The target is a heavy metal-associated domain-containing protein from Comamonadaceae.

Target sequence: MKSVILKVEGMSCNGCAERIRAGVVAQPGVQNANVSFDQGQARVLYDQQATDESRLVDAVEKLGFRVVSRTAL

Starting nanobody, numbered sequentially along the chain: QVQLQESGGGLVQPGGSLRLSCAASGDLFNIIMMGWYRQAPGHQRELVAVKSSDGETGYTESVKGRFTISRDNARKMVYLQMNSLKPEDTAVYYCNAVRFTRTGGIREWYDYWGQGTQVTVSS

Backbone model:
Amino acid sequence: MKSVILKVEGMSCNGCAERIRAGVVAQPGVQNANVSFDQGQARVLYDQQATDESRLVDAVEKLGFRVVSRTAL
Amino acid sequence: QVQLQESGGGLVQPGGSLRLSCAASGDLFNIIMMGWYRQAPGHQRELVAVKSSDGETGYTESVKGRFTISRDNARKMVYLQMNSLKPEDTAVYYCNAVRFTRTGGIREWYDYWGQGTQVTVSS
């Protein structure tokens, strides 16, 4: 179980944050996500055997948001 | 029911150093990470450094190599050593603790914040 914190541009409202959360938790291996509109970030708990940071970034960007940095834990 | 109190901020010249401290008290059960955020006027609060309960650390790119997060579990303290400070590091720095619980299938995230400590880097 690993964590990554993604800094995300393009969240204009709380509805954007919920779309990101829903899209991310739908990815295989994602345990949970917490998305903050106020901070422009997504915290993701995931199983490193099932997915990776690049797949999570791709999932966010496919929703139309830009990931500008990531902090792996 | 987590209380966080920051200290150690101040005015420093470019190239200088400061060490921020965060004293944690209350119920620290299921705190999965603690860290530091900062906020400059007109900007969102942004992550600076984070340390997980497993001991892993993460830093935002602009502070890598200059800042070091550490934790003293016995004293319930989290520190941020800030070296080679730049004017761009000027901000209010906040201590953060994150609890994650899974109770009866309900997954909840809780953030706890300190009041902030001002760091000002200027000549």

Every structure and every effect on binding described here was a computational prediction, not a measurement.

## Step 1: E56D+D111A

In the starting nanobody, the first parent sequence, Glu56 of CDR2 lay against target Leu73, and Asp111 of CDR3 formed a salt bridge with target Arg43. E56D+D111A was predicted to be unfavorable for binding and was dropped. The variant could not be placed reliably, so its contacts were unknown. Alanine cannot form a salt bridge and aspartate has less reach than glutamate, so either substitution could have been responsible.

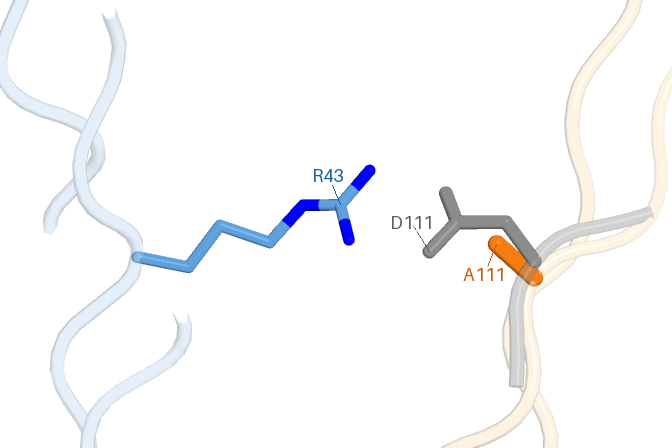
D111A near target Arg43, laid onto the parent's pose, with the old side chain gray, the new one orange and the target residue blue. Each close-up shows one of several predicted models, with close polar atoms joined by dashes; some don't hold up in repeat predictions, and the text doesn't count them.

## Step 2: V50S+T57M

In CDR2, Val50 rested against target Leu73, while Thr57 grazed target Ala72 and Leu73. Compared with the parent sequence, the binder carrying V50S+T57M showed a loss of predicted affinity and was set aside. No dependable binding geometry emerged. A small, polar serine may have been a poor partner for leucine, although the methionine could also have contributed.

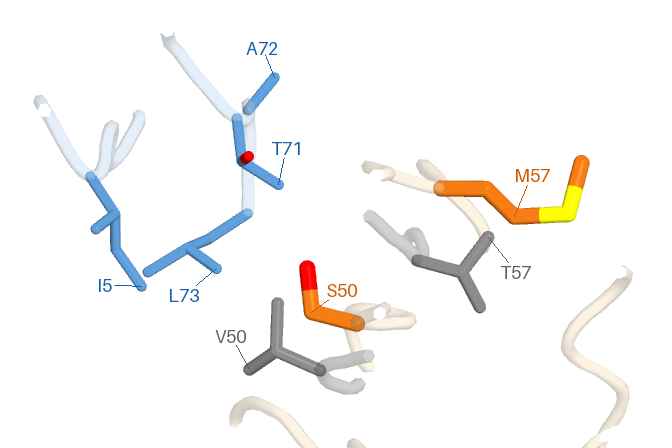
V50S+T57M beside target Ile5, Thr71, Ala72 and Leu73.

## Step 3: T57R+D111M

Binder Thr57 made only slight contact with target Ala72 and Leu73, whereas binder Asp111 paired with target Arg43. Placed in the parent sequence, T57R+D111M shifted modelled binding unfavorably and was not kept. The new contacts could not be assigned. As in step 1, the acidic partner of Arg43 had been removed, a plausible cause that neither pair isolated.

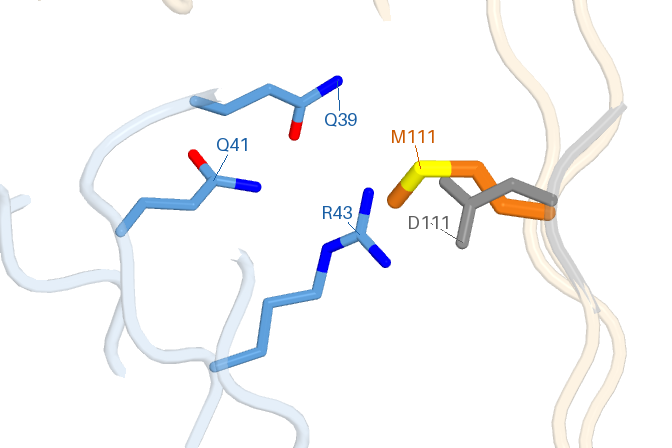
D111M, superimposed on the parent's pose, with target Gln39, Gln41 and Arg43.

## Step 4: G58L+Y59N

Gly58 of CDR2 skimmed the target's terminal Thr71, Ala72 and Leu73, and binder Tyr59 just reached Thr71. Computationally, the binder carrying G58L+Y59N bound less favorably than the parent sequence, which was retained. The variant's position was uncertain. Glycine permits close approach and unusual backbone angles, and leucine may have compromised either; losing the tyrosine ring was another possible cost.

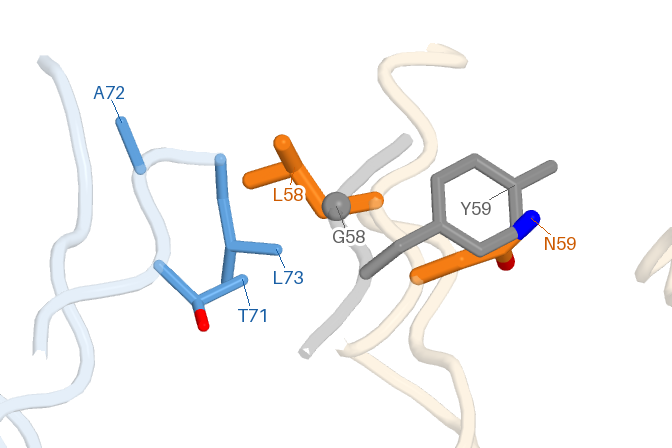
G58L+Y59N alongside target Thr71, Ala72 and Leu73.

## Step 5: V50I

V50I added one carbon to binder Val50, which contacted target Leu73. Against the parent sequence, predicted binding was worse, and valine stayed. No trustworthy complex was obtained. Because isoleucine is also hydrophobic and branched, this lone substitution suggested that size and shape mattered at position 50, perhaps because there was little room to spare.

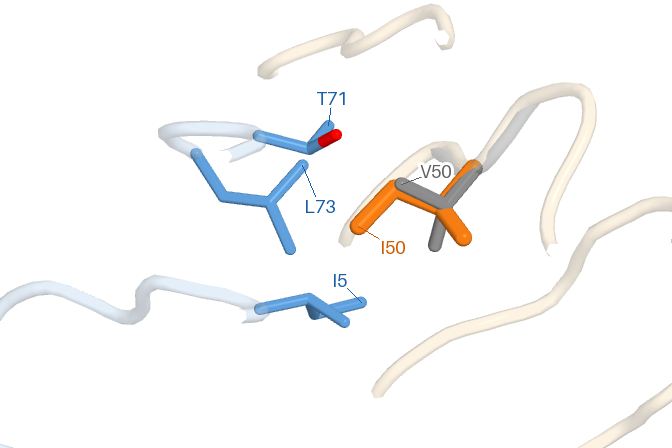
V50I, overlaid on the parent's pose, with target Ile5, Thr71 and Leu73.

## Step 6: M33N+E56I

Met33 of CDR1 and Glu56 of CDR2 both leaned on target Leu73. The prediction for M33N+E56I was unfavorable, and the pair was discarded. The variant had no well-defined position on the target. Asparagine offers a leucine less nonpolar surface than methionine does, and branched isoleucine may have fitted poorly where flexible glutamate had been.

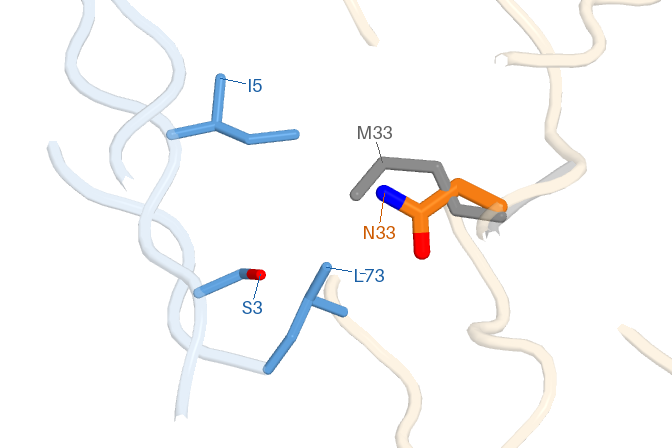
M33N, laid onto the parent's pose, near target Ser3, Ile5 and Leu73.

## Step 7: M33V+G58R

M33V+G58R shortened binder Met33, a partner of target Leu73, and enlarged binder Gly58, which brushed target residues 71 to 73. Relative to the parent sequence, the variant lost predicted affinity and was rejected. Its contacts remained unresolved. Keeping position 33 hydrophobic was not enough in this pair: valine may have lacked reach, or the long, charged arginine may have been hard to accommodate.

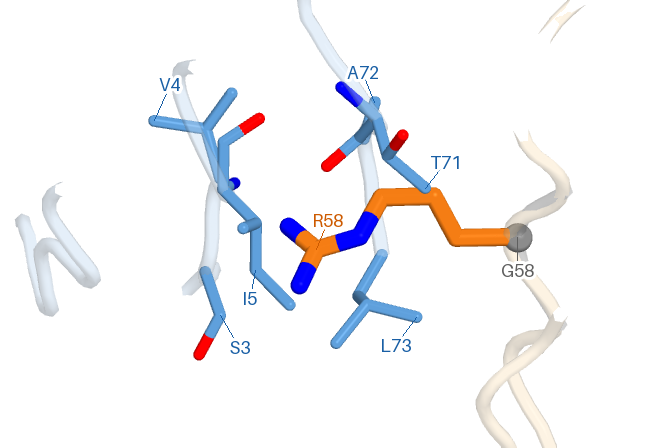
G58R, superimposed on the parent's pose, with target Ser3, Val4, Ile5, Thr71, Ala72 and Leu73.

## Step 8: V50I+Y59S

Binder Val50 sat against target Leu73, and binder Tyr59 lightly touched target Thr71. Introducing V50I+Y59S moved computed binding in an unfavorable direction, so the parent sequence stood. No reliable arrangement was found. Since V50I had been unfavorable alone, the result said little about serine at position 59.

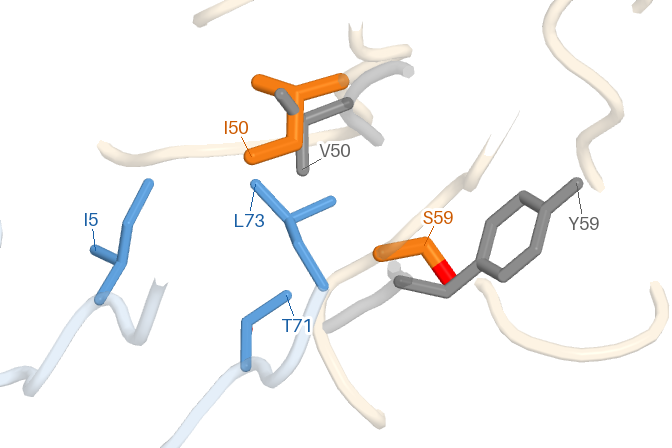
V50I+Y59S near target Ile5, Thr71 and Leu73.

## Step 9: G58W+F100Y

Binder Gly58 made glancing contact with target residues 71 to 73, while Phe100 of CDR3 lay across target Asn32 and Leu45. The binder carrying G58W+F100Y was computed to bind less well than the parent sequence and was dropped. Its placement was unclear. Tryptophan fitted the pattern of losses whenever Gly58 was enlarged, but the added hydroxyl at position 100 could not be excluded as a cause.

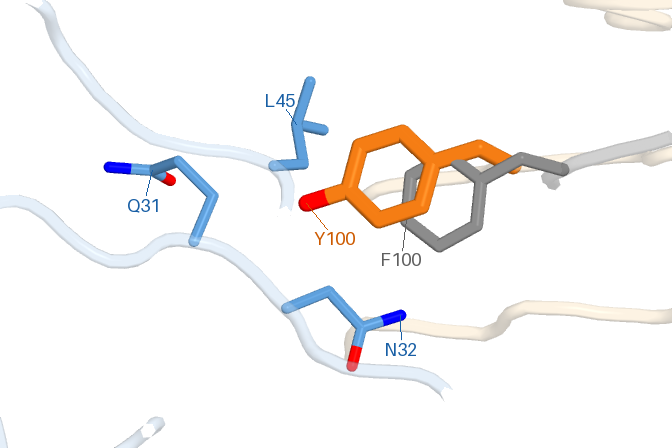
F100Y beside target Gln31, Asn32 and Leu45.

## Step 10: N96K

Asn96, at the base of CDR3, was in marginal contact with target Arg43. With the parent sequence as reference, N96K came out worse in predicted binding and was not adopted. There was no dependable structure to inspect. A lysine here might have repelled the positively charged Arg43 or competed with it for binder Asp111.

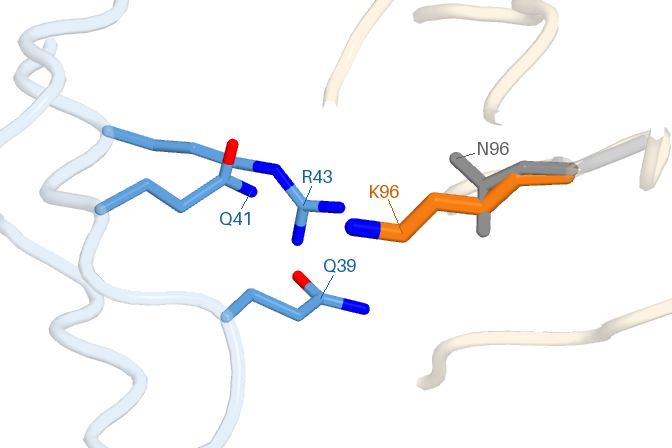
N96K, overlaid on the parent's pose, with target Gln39, Gln41 and Arg43.

## Step 11: T57S+W109L

Trp109 of CDR3 covered target Asn32, Asn34 and Arg43, whereas binder Thr57 only grazed target Ala72 and Leu73. T57S+W109L was modelled as unfavorable for binding, leaving the parent sequence unchanged. The variant's interface could not be defined. Leucine was the likelier culprit, since it cannot span neighboring strands as a broad indole ring can, but it was not tested alone.

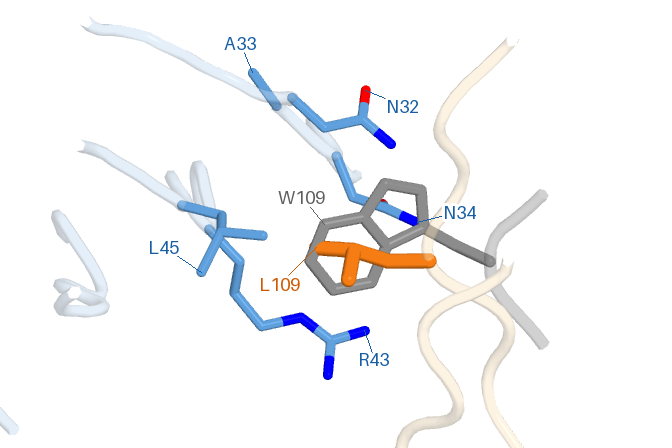
W109L with target Asn32, Ala33, Asn34, Arg43 and Leu45.

## Step 12: R102Q

Arg102 of CDR3 sat at the rim of the interface, just touching target Gln31. In comparison to the parent sequence, the binder carrying R102Q showed a gain in predicted affinity and became the new parent.

Gln102 touched Gln31 just as lightly. Elsewhere, binder Val98 came to rest against target Arg43, and the salt bridge between binder Glu46 and target Lys7 disappeared. The local contact did not explain the gain, although removing the charge may have let CDR3 settle differently.

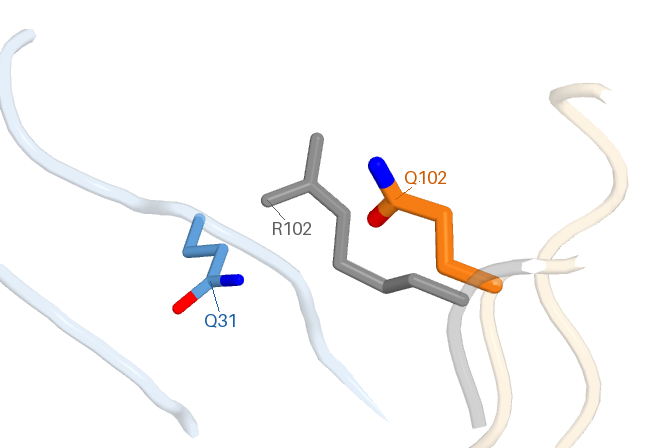
R102Q next to target Gln31.

## Step 13: E56W+D111E

Binder Glu56 still lay on target Leu73, and binder Asp111 still paired with target Arg43. When placed in the parent sequence, now carrying R102Q, E56W+D111E sharply weakened predicted binding and was rejected. No credible geometry resulted. Preserving the negative charge at position 111 was not sufficient in this pair. The longer glutamate may have misaligned the salt bridge, or tryptophan may have crowded Leu73.

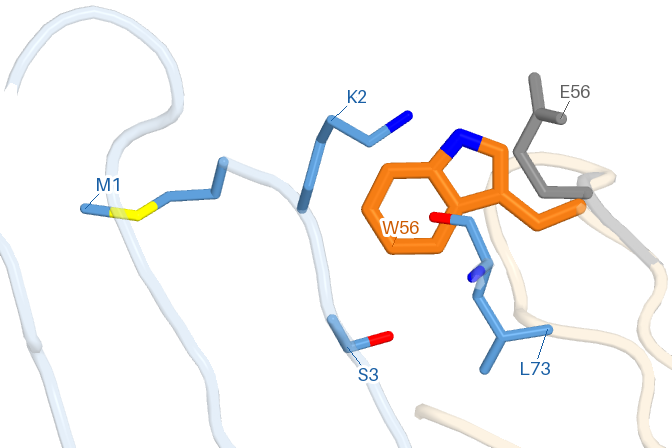
E56W, laid onto the parent's pose, with target Met1, Lys2, Ser3 and Leu73.

## Step 14: V50Y

In this parent sequence, Val50 nestled against both Ile5 and Leu73 of the target. Computationally, the binder carrying V50Y bound far less favorably, and valine was retained. The variant could not be positioned with any certainty. Tyrosine was probably too large for this hydrophobic patch. Together with the losses for isoleucine and, less directly, serine, this pointed to a close fit around valine.

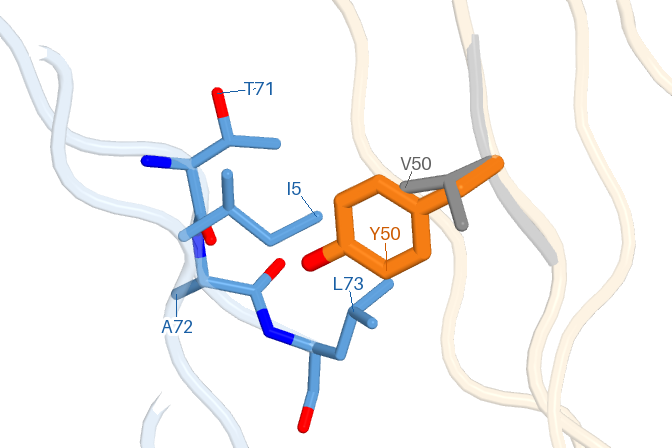
V50Y, superimposed on the parent's pose, with target Ile5, Thr71, Ala72 and Leu73.

## Step 15: F100L+R107S

Within CDR3, Phe100 contacted target Asn32 and Leu45, and Arg107 also lay against Asn32. Judged against the parent sequence, F100L+R107S gave better predicted binding, and both substitutions were carried forward with R102Q.

Leu100 kept the contact with Asn32 but gave up Leu45, while Ser107 formed a hydrogen bond to Asn32. A short hydroxyl side chain may have suited the target's amide better than a long, charged one did. Neither substitution was tried alone, so the gain belonged to the pair.

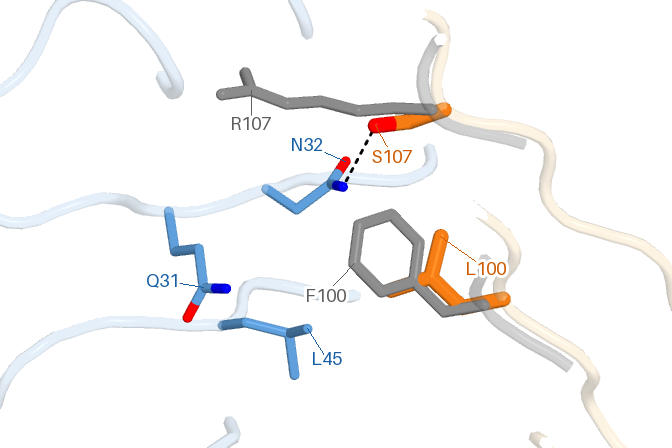
F100L+R107S around target Gln31, Asn32 and Leu45.

## Step 16: G58I+D111Q

G58I+D111Q replaced binder Gly58, which skimmed target residues 71 to 73, and binder Asp111, the charge partner of target Arg43. The predicted effect on binding was strongly unfavorable, and the pair was discarded. No new contacts could be established. Glutamine can make hydrogen bonds but lacks the charge for a salt bridge, and isoleucine added bulk where glycine had none; either could have hurt.

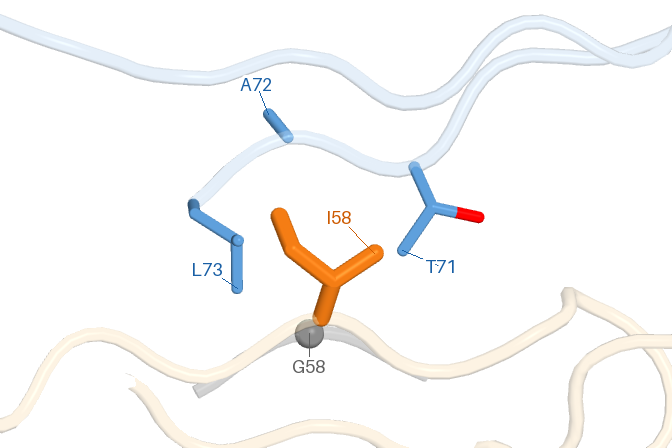
G58I, overlaid on the parent's pose, beside target Thr71, Ala72 and Leu73.

## Step 17: D111G

D111G removed the binder side chain that paired with target Arg43, with no accompanying substitution. Compared with the parent sequence, the variant showed a large loss of predicted affinity, so aspartate stayed. Although the variant's binding geometry was uncertain, this step isolated position 111. Loss of the salt bridge was the simplest explanation, consistent with the earlier pairs, though glycine may also have loosened CDR3.

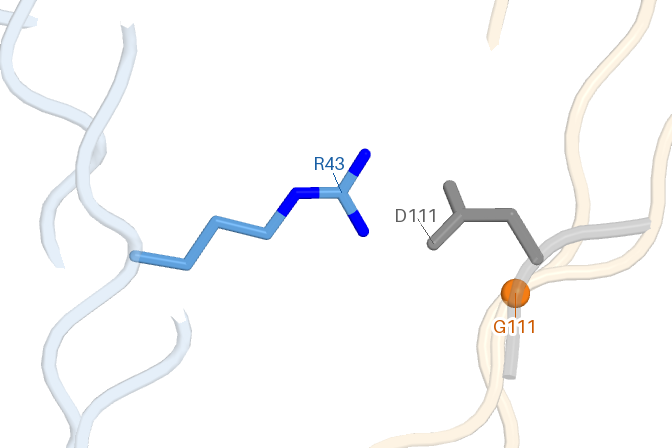
D111G opposite target Arg43.

## Step 18: F29S+Y59H

Phe29 of CDR1 had no consistent contact with the target, and Tyr59 of CDR2 only brushed target Thr71. Placed in the parent sequence, F29S+Y59H shifted predicted binding favorably and was kept.

Ser29 likewise made no lasting contact, and His59 still only brushed Thr71. These contacts did not account for the improvement. An indirect effect on loop shape was possible, but could not be assigned to either substitution.

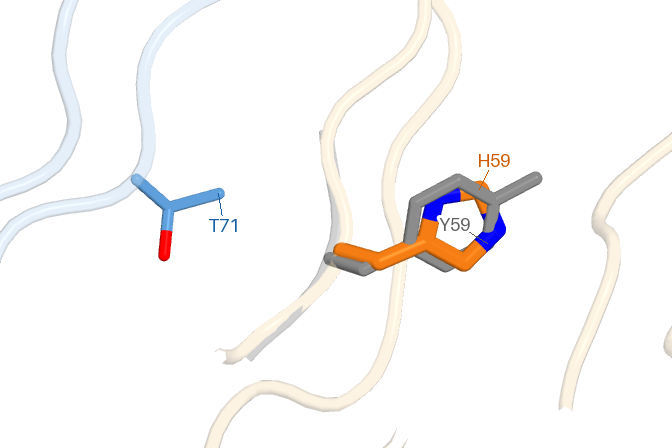
Y59H near target Thr71.

## The resulting design and what the target favored

The best design came from step 18 and carried F29S+Y59H+F100L+R102Q+R107S. Its predicted binding was far better than that of the starting nanobody, and its interface was modelled with confidence.

Final sequence: QVQLQESGGGLVQPGGSLRLSCAASGDLSNIIMMGWYRQAPGHQRELVAVKSSDGETGHTESVKGRFTISRDNARKMVYLQMNSLKPEDTAVYYCNAVRLTQTGGISEWYDYWGQGTQVTVSS

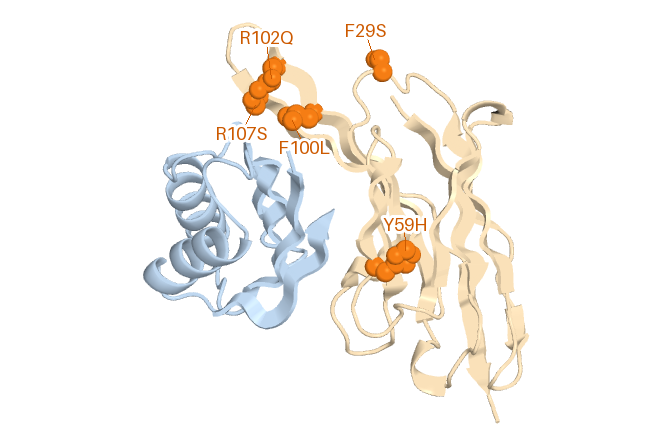
The whole final complex, with the target pale blue, the binder pale orange and the side chains that differ from the start as orange spheres.

The predictions favored a binder that covered the target's strands and surrounded its Arg43. Binder Asp111 supplied the salt bridge, Tyr37 hydrogen-bonded to target Arg43 and Gln41, and Val98 and Trp109 provided nonpolar surface. At the adjoining target loop, framework Gln44 hydrogen-bonded to the backbone of target Asp38 and, with binder Trp113, rested on target Gln39. These framework residues and Val98 were never varied, so their roles were inferred from structure alone.

Around target Asn32, the favored binder combination was a leucine at 100, a small hydrogen-bonding serine at 107 and a broad aromatic ring at 109, with neutral glutamine nearby at 102. In the final complex, Trp109 spread over target Asn32, Ala33, Asn34, Arg43 and Leu45, and hydrogen-bonded to Asn32 and the Ala33 backbone. The target patch of Ile5, Thr71 and Leu73 was met by the binder's modest aliphatic side chains, Leu47 and Val50, with Glu56 flanking Leu73.

The predictions argued most directly against removing binder Asp111, enlarging Val50 or placing lysine at 96. Enlarging Gly58 and replacing Met33, Glu56, Thr57 or Trp109 were also disfavored, but were only tried in pairs. The predicted gains came with Val50, Trp109 and Asp111 left intact and smaller side chains placed around the edges of the binding surface.